Nanobody design against a Planctomycetota phosphoesterase

The target was a phosphoesterase from a Planctomycetota bacterium, possibly a single domain of it.

Target sequence: MEFVWVVPRSALFPEATPNGFLALEADQLESKLLGPARDEGFFIERRYAETHPEFKQPIPYVAICQEDKVLCLTRLSTQGEKRLHGKKSIGVGGHINPCDQSDGDIFANACHRELHEELILPSDAVLLLTPVGIINDDTSAVGAVHLGLVYRLDASQLNVSIRETDAMAGEFQTLTDLRSLASSPESSFETWSSFLLTSGVLELQTS

Starting nanobody, numbered sequentially along the chain: QVQLQESGGGLVQAGGSLRLSCAASGNINSISQTGWYRQAPGKEREFVAAIKSNGRSFYADSVKGRFTISRDNAKNTVYLQMNSLKPEDTAVYYCASDWYDYWGQGTQVTVSS

Here is the predicted structure of the unmutated complex.
């Protein structure tokens, strides 16, 4: 039986609920979302959580950046990696699990675990994670039970490769190219990646 | 390792009350969360209530206002007070700590109309 971290929707969105990507600086994200989420978060059985949108499942969603490029991931078919390609994603992450409650911050722990599960990274690397905002999409049943916690990883000085190359392909591409692909009517990006790419938040910014 | 034992189930008329107990063996201070789940025949197991070590409690909408979860650290016990019981509350009730340490035999609650 699998357990996932959830937060009551009313604790996250006491007022109007945003839809799409919402940019938040680190201090705002901490005070408005992450702090309350630590206080009100708890674990319930995953199957129950996936049918009860009164609970949101926070999902770390980490974009891997090297200057103006971002790692673009494509899920591969089990029948042959070159014949069938799934949707594209620029976010690495997944559910927050009970093991993430170890020493330290539960969100940072989940980010680190997910990054190392999907990618091969230097074991002694310091992972520079910058929170950039959230993604909420209540227009679908799957989206209604999840909340994207969006981070940027500065990978300019890291060797990054895909751990399960039979299951996933990865390539660093410029933000200009990725934004063009995401804006195309024939876009193959998953919804959260499209929100993030079209938002412009991953561009170099001074604020 | 912590082991959990449920007790307090029984037969009760609709509108009545029961108090379930979840007694822990071992060091309850190592438990971050204790919860109650229930399963009616032919149905999936469902969340009922949870209490964190800091005392925060959470409830499924179907039981909110009727059920109260509480913790007595001195007795290493978590309670589920069930008031205003309905026939729909009929199920085997299971206690779980840290989500996968214990899913015992459970305790049967039967609410007659």
């Amino acid at each position: 039986m699998e357990f996932v971290w959830v937060v009551p929707r009313s604790a996250l969105f006491p007022e109007a609920t945003p839809n799409g990507f919402l940019a938040l600086e680190a201090d705002q994200l901490e005070s408005k979302l992450l702090g309350p989420a630590r206080d009100e978060g708890f674990f319930i059985e995953r199957r129950y959580a996936e049918t009860h949108p009164e609970f949101k499942q926070p999902i770390p969603y980490v974009a891997i950046c090297q200057e103006d490029k971002v790692l673009c991931l494509t899920r591969l078919s089990t029948q042959g990696e070159k014949r069938l390609h799934g949707k594209k994603s620029i976010g690495v992450g997944g559910h927050i699990n009970p093991c993430d409650q170890s020493d330290g911050d539960i969100f940072a722990n989940a980010c680190h675990r997910e990054l190392h599960e999907e990618l091969i990274l230097p074991s002694d690397a310091v992972l520079l994670l910058t929170p950039v905002g959230i993604i909420n999409d209540d227009t679908s049943a799957v989206g209604a039970v999840h909340l994207g916690l969006v981070y940027r990883l500065d990978a300019s000085q890291l060797n990054v490769s895909i751990r399960e190359t039979d299951a996933m392909a990865g390539e660093f591409q410029t933000l200009t190219d990725l934004r063009s692909l995401a804006s195309s009517p024939e876009s193959s990006f998953e919804t959260w990646s499209s929100f993030l790419l079209t938002s412009g938040v991953l561009e170099l910014q001074t604020s | 390792q912590v082991q959990l034992q449920e007790s307090g189930g029984g037969l009760v008329q609709a509108g009545g009350s029961l108090r379930l107990s979840c007694a822990a063996s071992g060091n309850i201070n190592s438990i971050s969360q204790t919860g109650w789940y229930r399963q009616a025949p032919g149905k999936e197991r469902e969340f009922v209530a949870a209490i964190k070590s800091n005392g925060r409690s959470f409830y499924a909408d179907s039981v909110k206002g009727r059920f109260t979860i509480s913790r007595d650290n001195a007795k290493n016990t978590v309670y589920l007070q069930m008031n205003s019981l309905k026939p729909e509350d009929t199920a085997v009730y299971y206690c779980a700590s840290d989500w996968y340490d214990y899913w015992g035999q459970g305790t049967q609650v039967t609410v007659s109309s």

All structures and outcomes here were computed, and none was checked by experiment.

Trial 1. Swapping Gln33 to Glu in CDR1 gave a design expected to be a weaker binder. Glu kept the hydrogen bond to the backbone of target Phe43 but rested against target Phe42 instead of Phe43. Binder Asp61 also met the like-charged target Glu54, though the contacts did not clearly explain the loss.

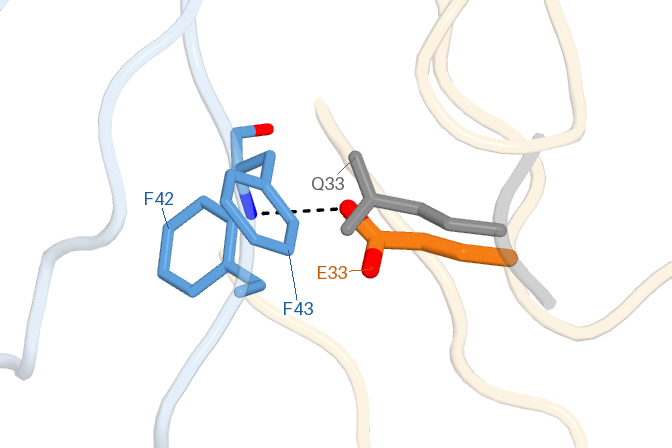
Gln33 to Glu beside target Phe42 and Phe43, with the old side chain gray, the new one orange and target residues blue. Here and below, any dashes link polar atoms that lie close in one sampled model; a bond that most other predictions lack is treated as absent in the text.

Trial 2. With Lys52 to Glu in CDR2, computed binding went down sharply. Lys had hydrogen-bonded to the backbone of target Arg38, Asp39 and Gly41. The variant took a different pose, with Glu bonded to the backbone of target Phe21. A carboxylate cannot donate to carbonyl oxygens and was probably unwelcome near this acidic stretch.

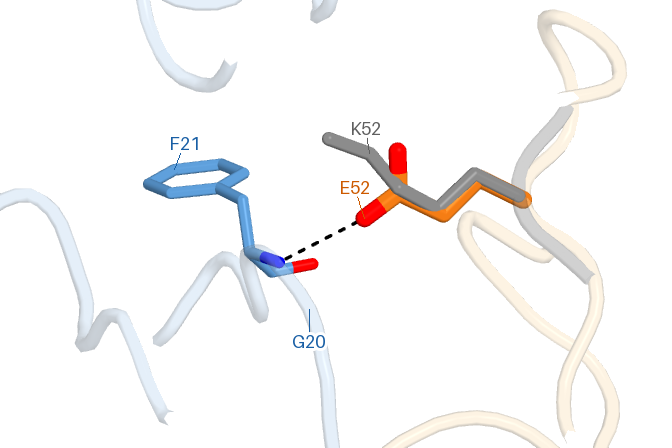
Lys52 to Glu with target Gly20 and Phe21, the old binder laid onto the new pose.

Trial 3. Phe58 to His in CDR2 ranked higher and became the parent, the design used for further swaps. His kept the ring contacts with target Pro8, Glu40 and Phe42 and added a hydrogen bond to the Glu40 backbone, while binder Asn54 gained one to the target Asp39 backbone. A similarly sized ring with polar nitrogens seemed to suit this partly polar spot.

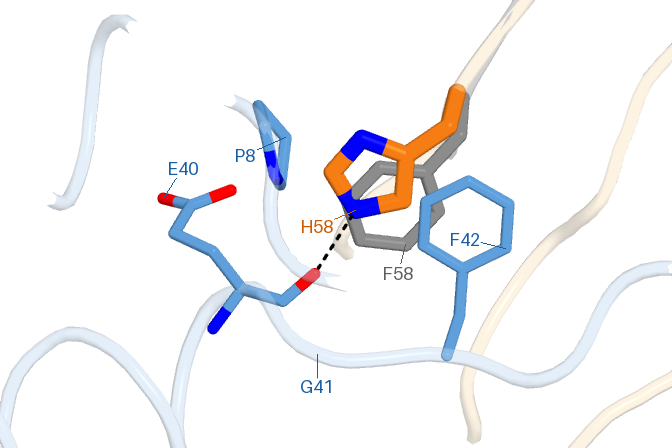
Phe58 to His with target Pro8, Glu40, Gly41 and Phe42.

Trial 4. Arg56 to Tyr in CDR2, together with Tyr100 to Val in CDR3, left computed binding about level, and the parent stayed. Tyr56 still lay against target Asp39 and Glu40 but lacked the salt bridge to Glu40. Tyr100 had covered target Phe3 and Pro98, whereas Val only grazed Phe3. Binder Trp99 picked up Phe3, perhaps compensating.

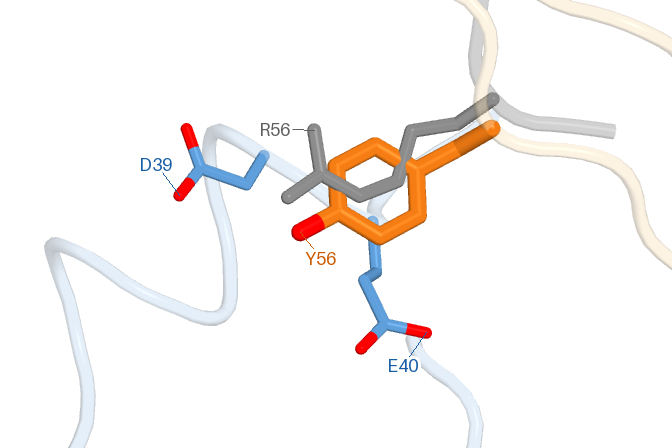
Arg56 to Tyr with target Asp39 and Glu40.

Trial 5. The predicted effect of His58 to Trp was negative. Trp kept the backbone hydrogen bond to target Glu40 but traded target Pro8 for Gly41. Binder Lys52 lost its hold on target Arg38, Asp39 and Gly41, suggesting that the larger ring crowded it.

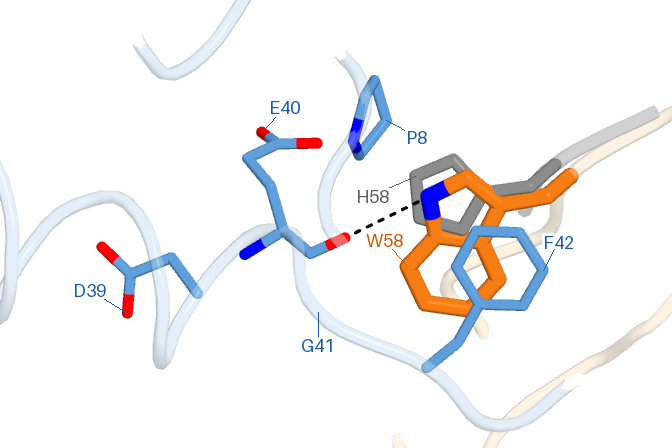
His58 to Trp with target Pro8 and Asp39 through Phe42.

Trial 6. Ser32 to Gly and Gln33 to Glu in CDR1, with Trp99 to Phe in CDR3, were predicted to bind better and were carried forward. Trp99 had no stable contact in the parent, whereas Phe settled against target Phe43 and Gln101. Gly32 gave up a hydrogen bond to Gln101, and Glu33 kept its bond to the Phe43 backbone. The smaller ring may have fitted better, but no swap could be credited alone, and Glu33 had ranked lower by itself.

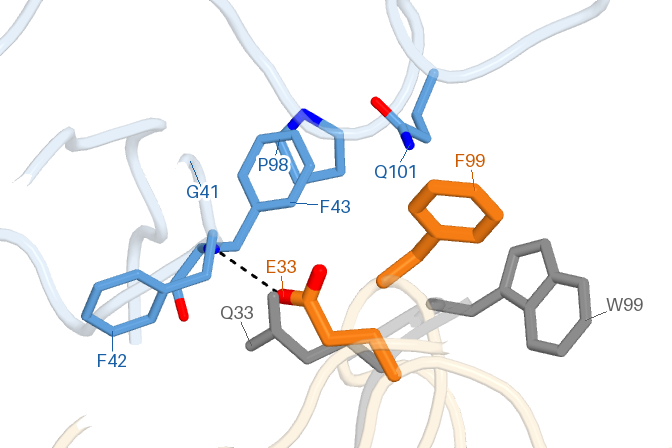
Gln33 to Glu and Trp99 to Phe with target Gly41, Phe42, Phe43, Pro98 and Gln101.

Trial 7. Tyr100 to Leu in CDR3 ranked far lower. In this parent, Tyr lay against target Phe3 and Phe43 and hydrogen-bonded to the Phe43 backbone. Leu only brushed target Met1 and Phe3, apparently lacking the reach and hydroxyl that this arrangement used.

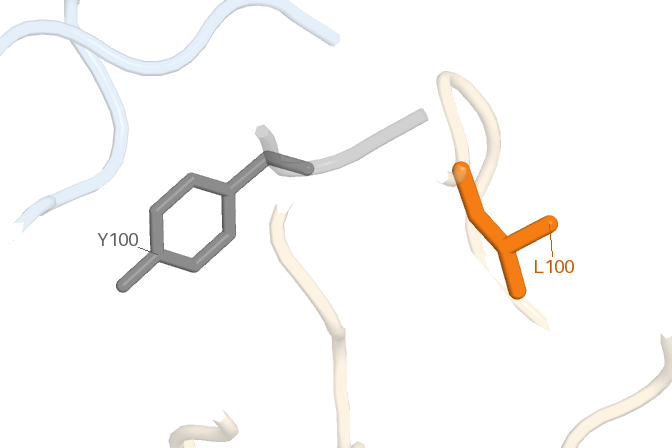
Tyr100 to Leu, the old binder laid onto the new pose, with no target residue close enough to draw.

Trial 8. Lys52 to Gln and Tyr59 to Asp in CDR2, plus Tyr100 to Leu, produced a much weaker predicted binder. No reliable pose emerged, so the new contacts were unknown. Tyr59 had only skimmed target Phe55, making the loss of the well-connected Lys52 and Tyr100 the likelier cause.

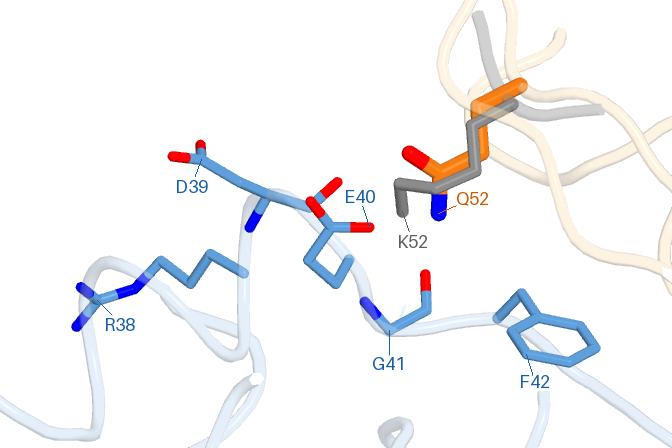
Lys52 to Gln with target Arg38 through Phe42, the variant laid onto the earlier design's pose.

Trial 9. Computed binding went down with Asn54 to Asp and Arg56 to Lys in CDR2 and Phe99 to Val in CDR3. The pose shifted, although Lys56 preserved the salt bridge to target Glu40. Asp54 lost the hydrogen bond to the target Asp39 backbone, and Val99 lost target Phe43 and Gln101. An acid facing acids and a side chain too short to reach were both plausible causes.

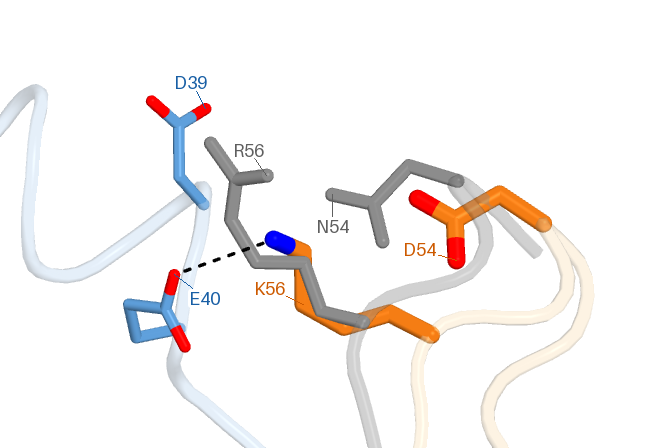
Arg56 to Lys and Asn54 to Asp with target Asp39 and Glu40.

Trial 10. Lys52 to Pro was predicted to bind far worse. Lys had run along target Asp39 through Phe42 and bonded to the backbone of Arg38 and Gly41. Pro made only glancing contact with Gly41 and Phe42, and binder Asn54 lost its hydrogen bond too. As with Glu and Gln, the long, positively charged donor seemed to be what was missing.

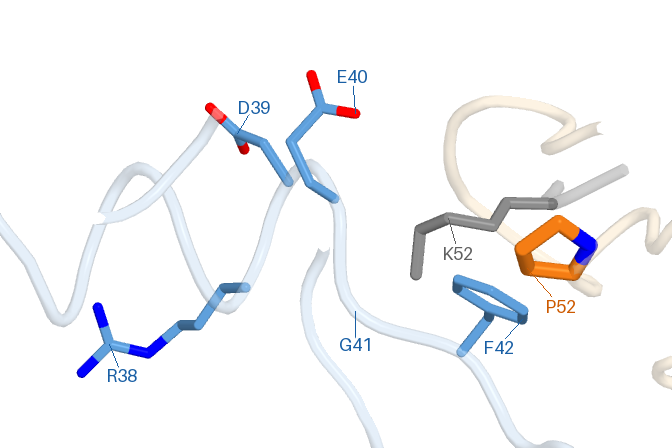
Lys52 to Pro with target Arg38 through Phe42.

Trial 11. For Phe99 to Asp with Tyr100 to His, the predicted effect was strongly negative. Asp99 no longer held target Phe43 or Gln101, and His100 lost Phe43 and merely grazed target Met1 and Phe3. Smaller, more polar residues probably covered this aromatic patch poorly.

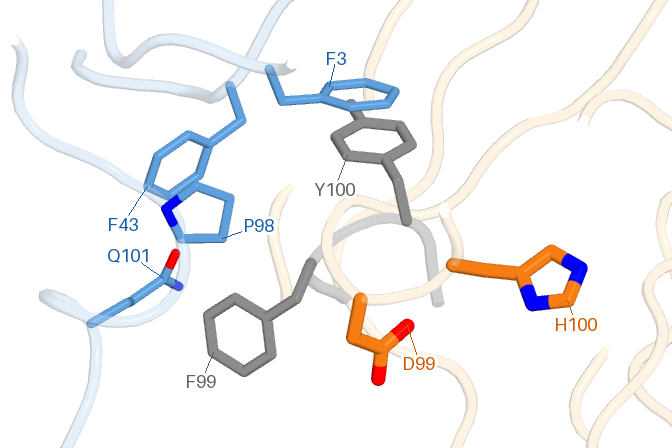
Tyr100 to His and Phe99 to Asp with target Phe3, Phe43, Pro98 and Gln101.

Trial 12. Thr34 to Asn in CDR1 and Asp101 to Thr in CDR3 ranked higher, giving a new parent. Neither position had a lasting target contact before or after. Binder Arg56 gained a hydrogen bond to the target Asp39 backbone, while binder Tyr37 and Lys52 lost contact with target Met1 and Asp39, respectively. The contacts did not account for the gain, which may have been indirect.

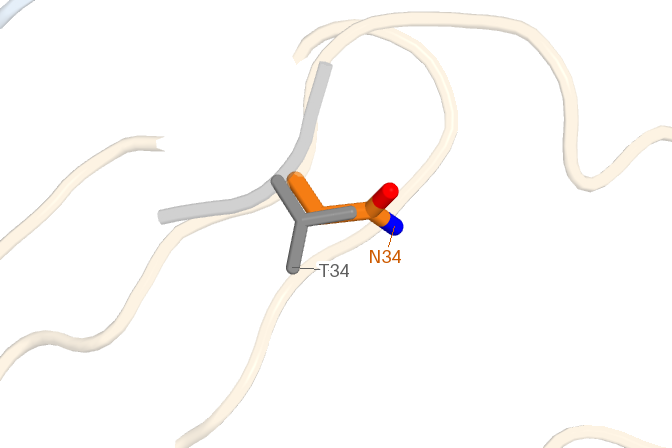
Thr34 to Asn, with no target residue close enough to draw.

Trial 13. Phe99 to Leu made little difference to computed binding and was not kept. Leu maintained the contacts with target Phe43 and Gln101 and also reached target Pro98. Hydrophobic bulk of the right length therefore seemed sufficient, without a ring.

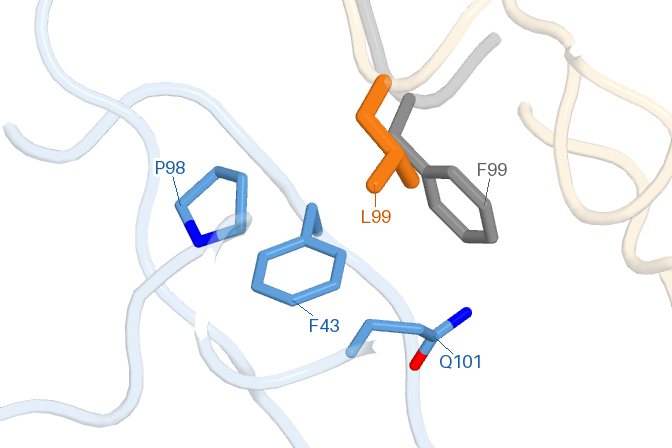
Phe99 to Leu with target Phe43, Pro98 and Gln101.

Trial 14. Arg56 to Tyr, now on its own, was expected to be a much weaker binder. Arg had supplied the salt bridge to target Glu40 and a hydrogen bond to the Asp39 backbone, and the variant could not be placed with confidence. Tyr had been tolerated in trial 4, alongside Val100 and in a parent lacking that hydrogen bond, so its cost appeared to depend on context.

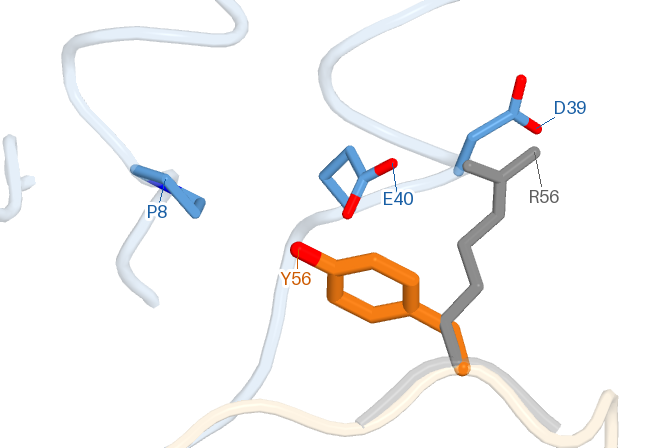
Arg56 to Tyr with target Pro8, Asp39 and Glu40, the variant laid onto the earlier design's pose.

Trial 15. Three CDR2 swaps, Ala50 to Leu, Asn54 to Thr and Tyr59 to Asn, sent computed binding far down. Leu50 touched target Phe42 as Ala had, but binder Phe47 lost Phe42 and binder His58 lost target Pro8 and Glu40, possibly through crowding. Thr54 dropped the hydrogen bond to target Asp39, and Asn59 the faint contact with target Phe55.

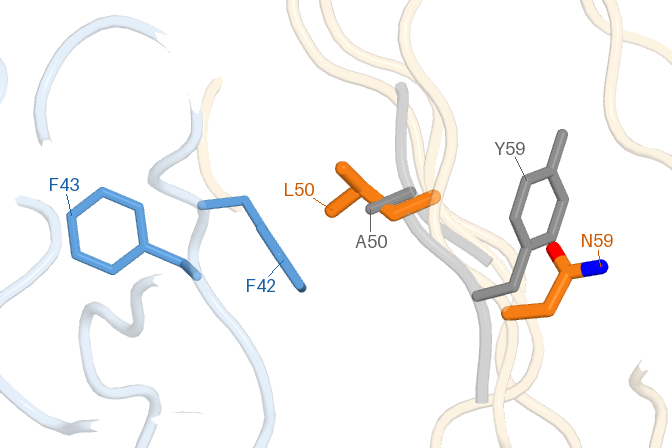
Ala50 to Leu and Tyr59 to Asn with target Phe42 and Phe43.

Trial 16. Arg56 to Gln ranked much lower. Gln still touched target Glu40 but formed neither the salt bridge nor the hydrogen bond to target Asp39, and binder Asn54 lost its own bond to Asp39. In this parent, a neutral amide seemed a poor substitute for a positive charge.

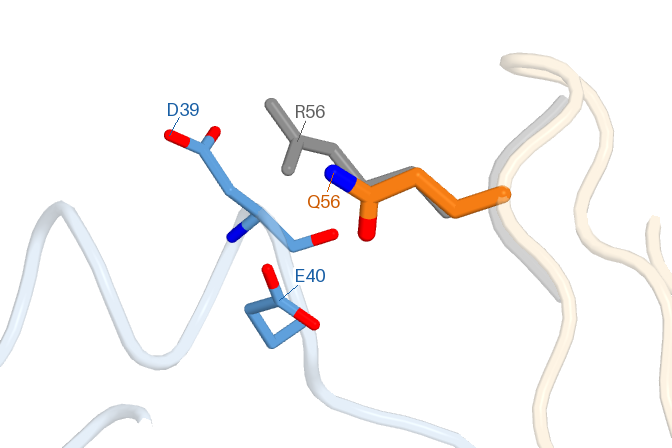
Arg56 to Gln with target Asp39 and Glu40.

Trial 17. Ala50 to Asn and Arg56 to Tyr in CDR2, with Phe99 to Gln in CDR3, were predicted to bind far worse. Asn50 stayed on target Phe42, but binder Lys52 lost that contact. Tyr56 lay along target Asp39 and Glu40 without Arg's polar links. Gln99 left target Phe43, touching Pro98 and bonding to the Gln101 backbone instead. Trial 14 suggested that Tyr56 alone could explain the drop.

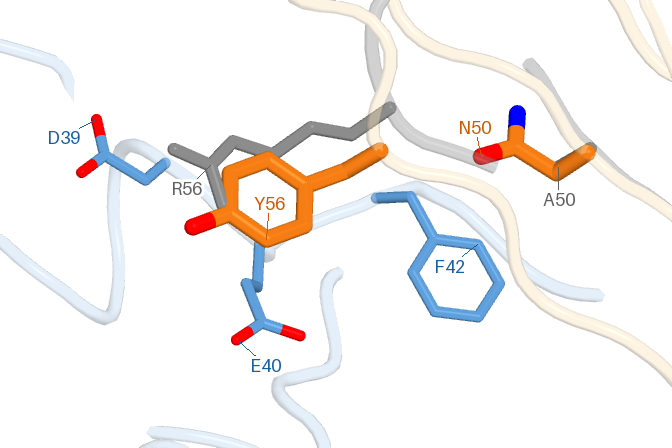
Arg56 to Tyr and Ala50 to Asn with target Asp39, Glu40 and Phe42.

The best design came from trial 12 and ranked far higher than the start, with a confidently predicted interface. It carried Ser32 to Gly, Gln33 to Glu, Thr34 to Asn, Phe58 to His, Trp99 to Phe and Asp101 to Thr.

Final sequence: QVQLQESGGGLVQAGGSLRLSCAASGNINSIGENGWYRQAPGKEREFVAAIKSNGRSHYADSVKGRFTISRDNAKNTVYLQMNSLKPEDTAVYYCASDFYTYWGQGTQVTVSS

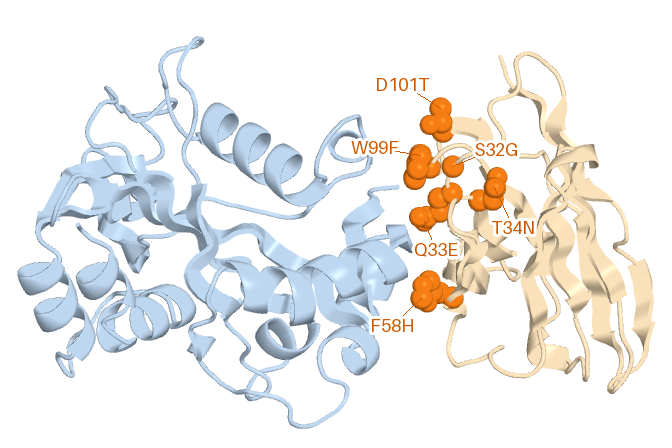
The final complex, with the target pale blue, the binder pale orange and side chains that differ from the start as orange spheres.

Along target Arg38 to Gly41, the predictions favored positive charges and hydrogen-bond donors in CDR2. Lys52 and Asn54 bonded to the target backbone, Arg56 paired with target Glu40, and His58 did better than either Phe or Trp. Every design that replaced Lys52 ranked far lower, as did those replacing Arg56 in the last parent. Ala was preferred at binder position 50, although larger residues were tried only in combinations.

At target Phe3 and Phe43, the predictions favored Phe or Leu at binder position 99 and Tyr at 100, where a shorter residue was tolerated only before Tyr had engaged Phe43. Binder Glu33 also bonded to the Phe43 backbone but was no gain alone. The framework supplied further contacts that no swap tested: Tyr37, Arg45 and Trp103 around target Met1 and Phe3, Phe47 against target Phe42, Ile44 and Tyr48, and Glu44 paired with target Arg47. The predictions argued against acids facing target Asp39 and Glu40, extra bulk near target Phe42, and short or polar side chains at binder position 99.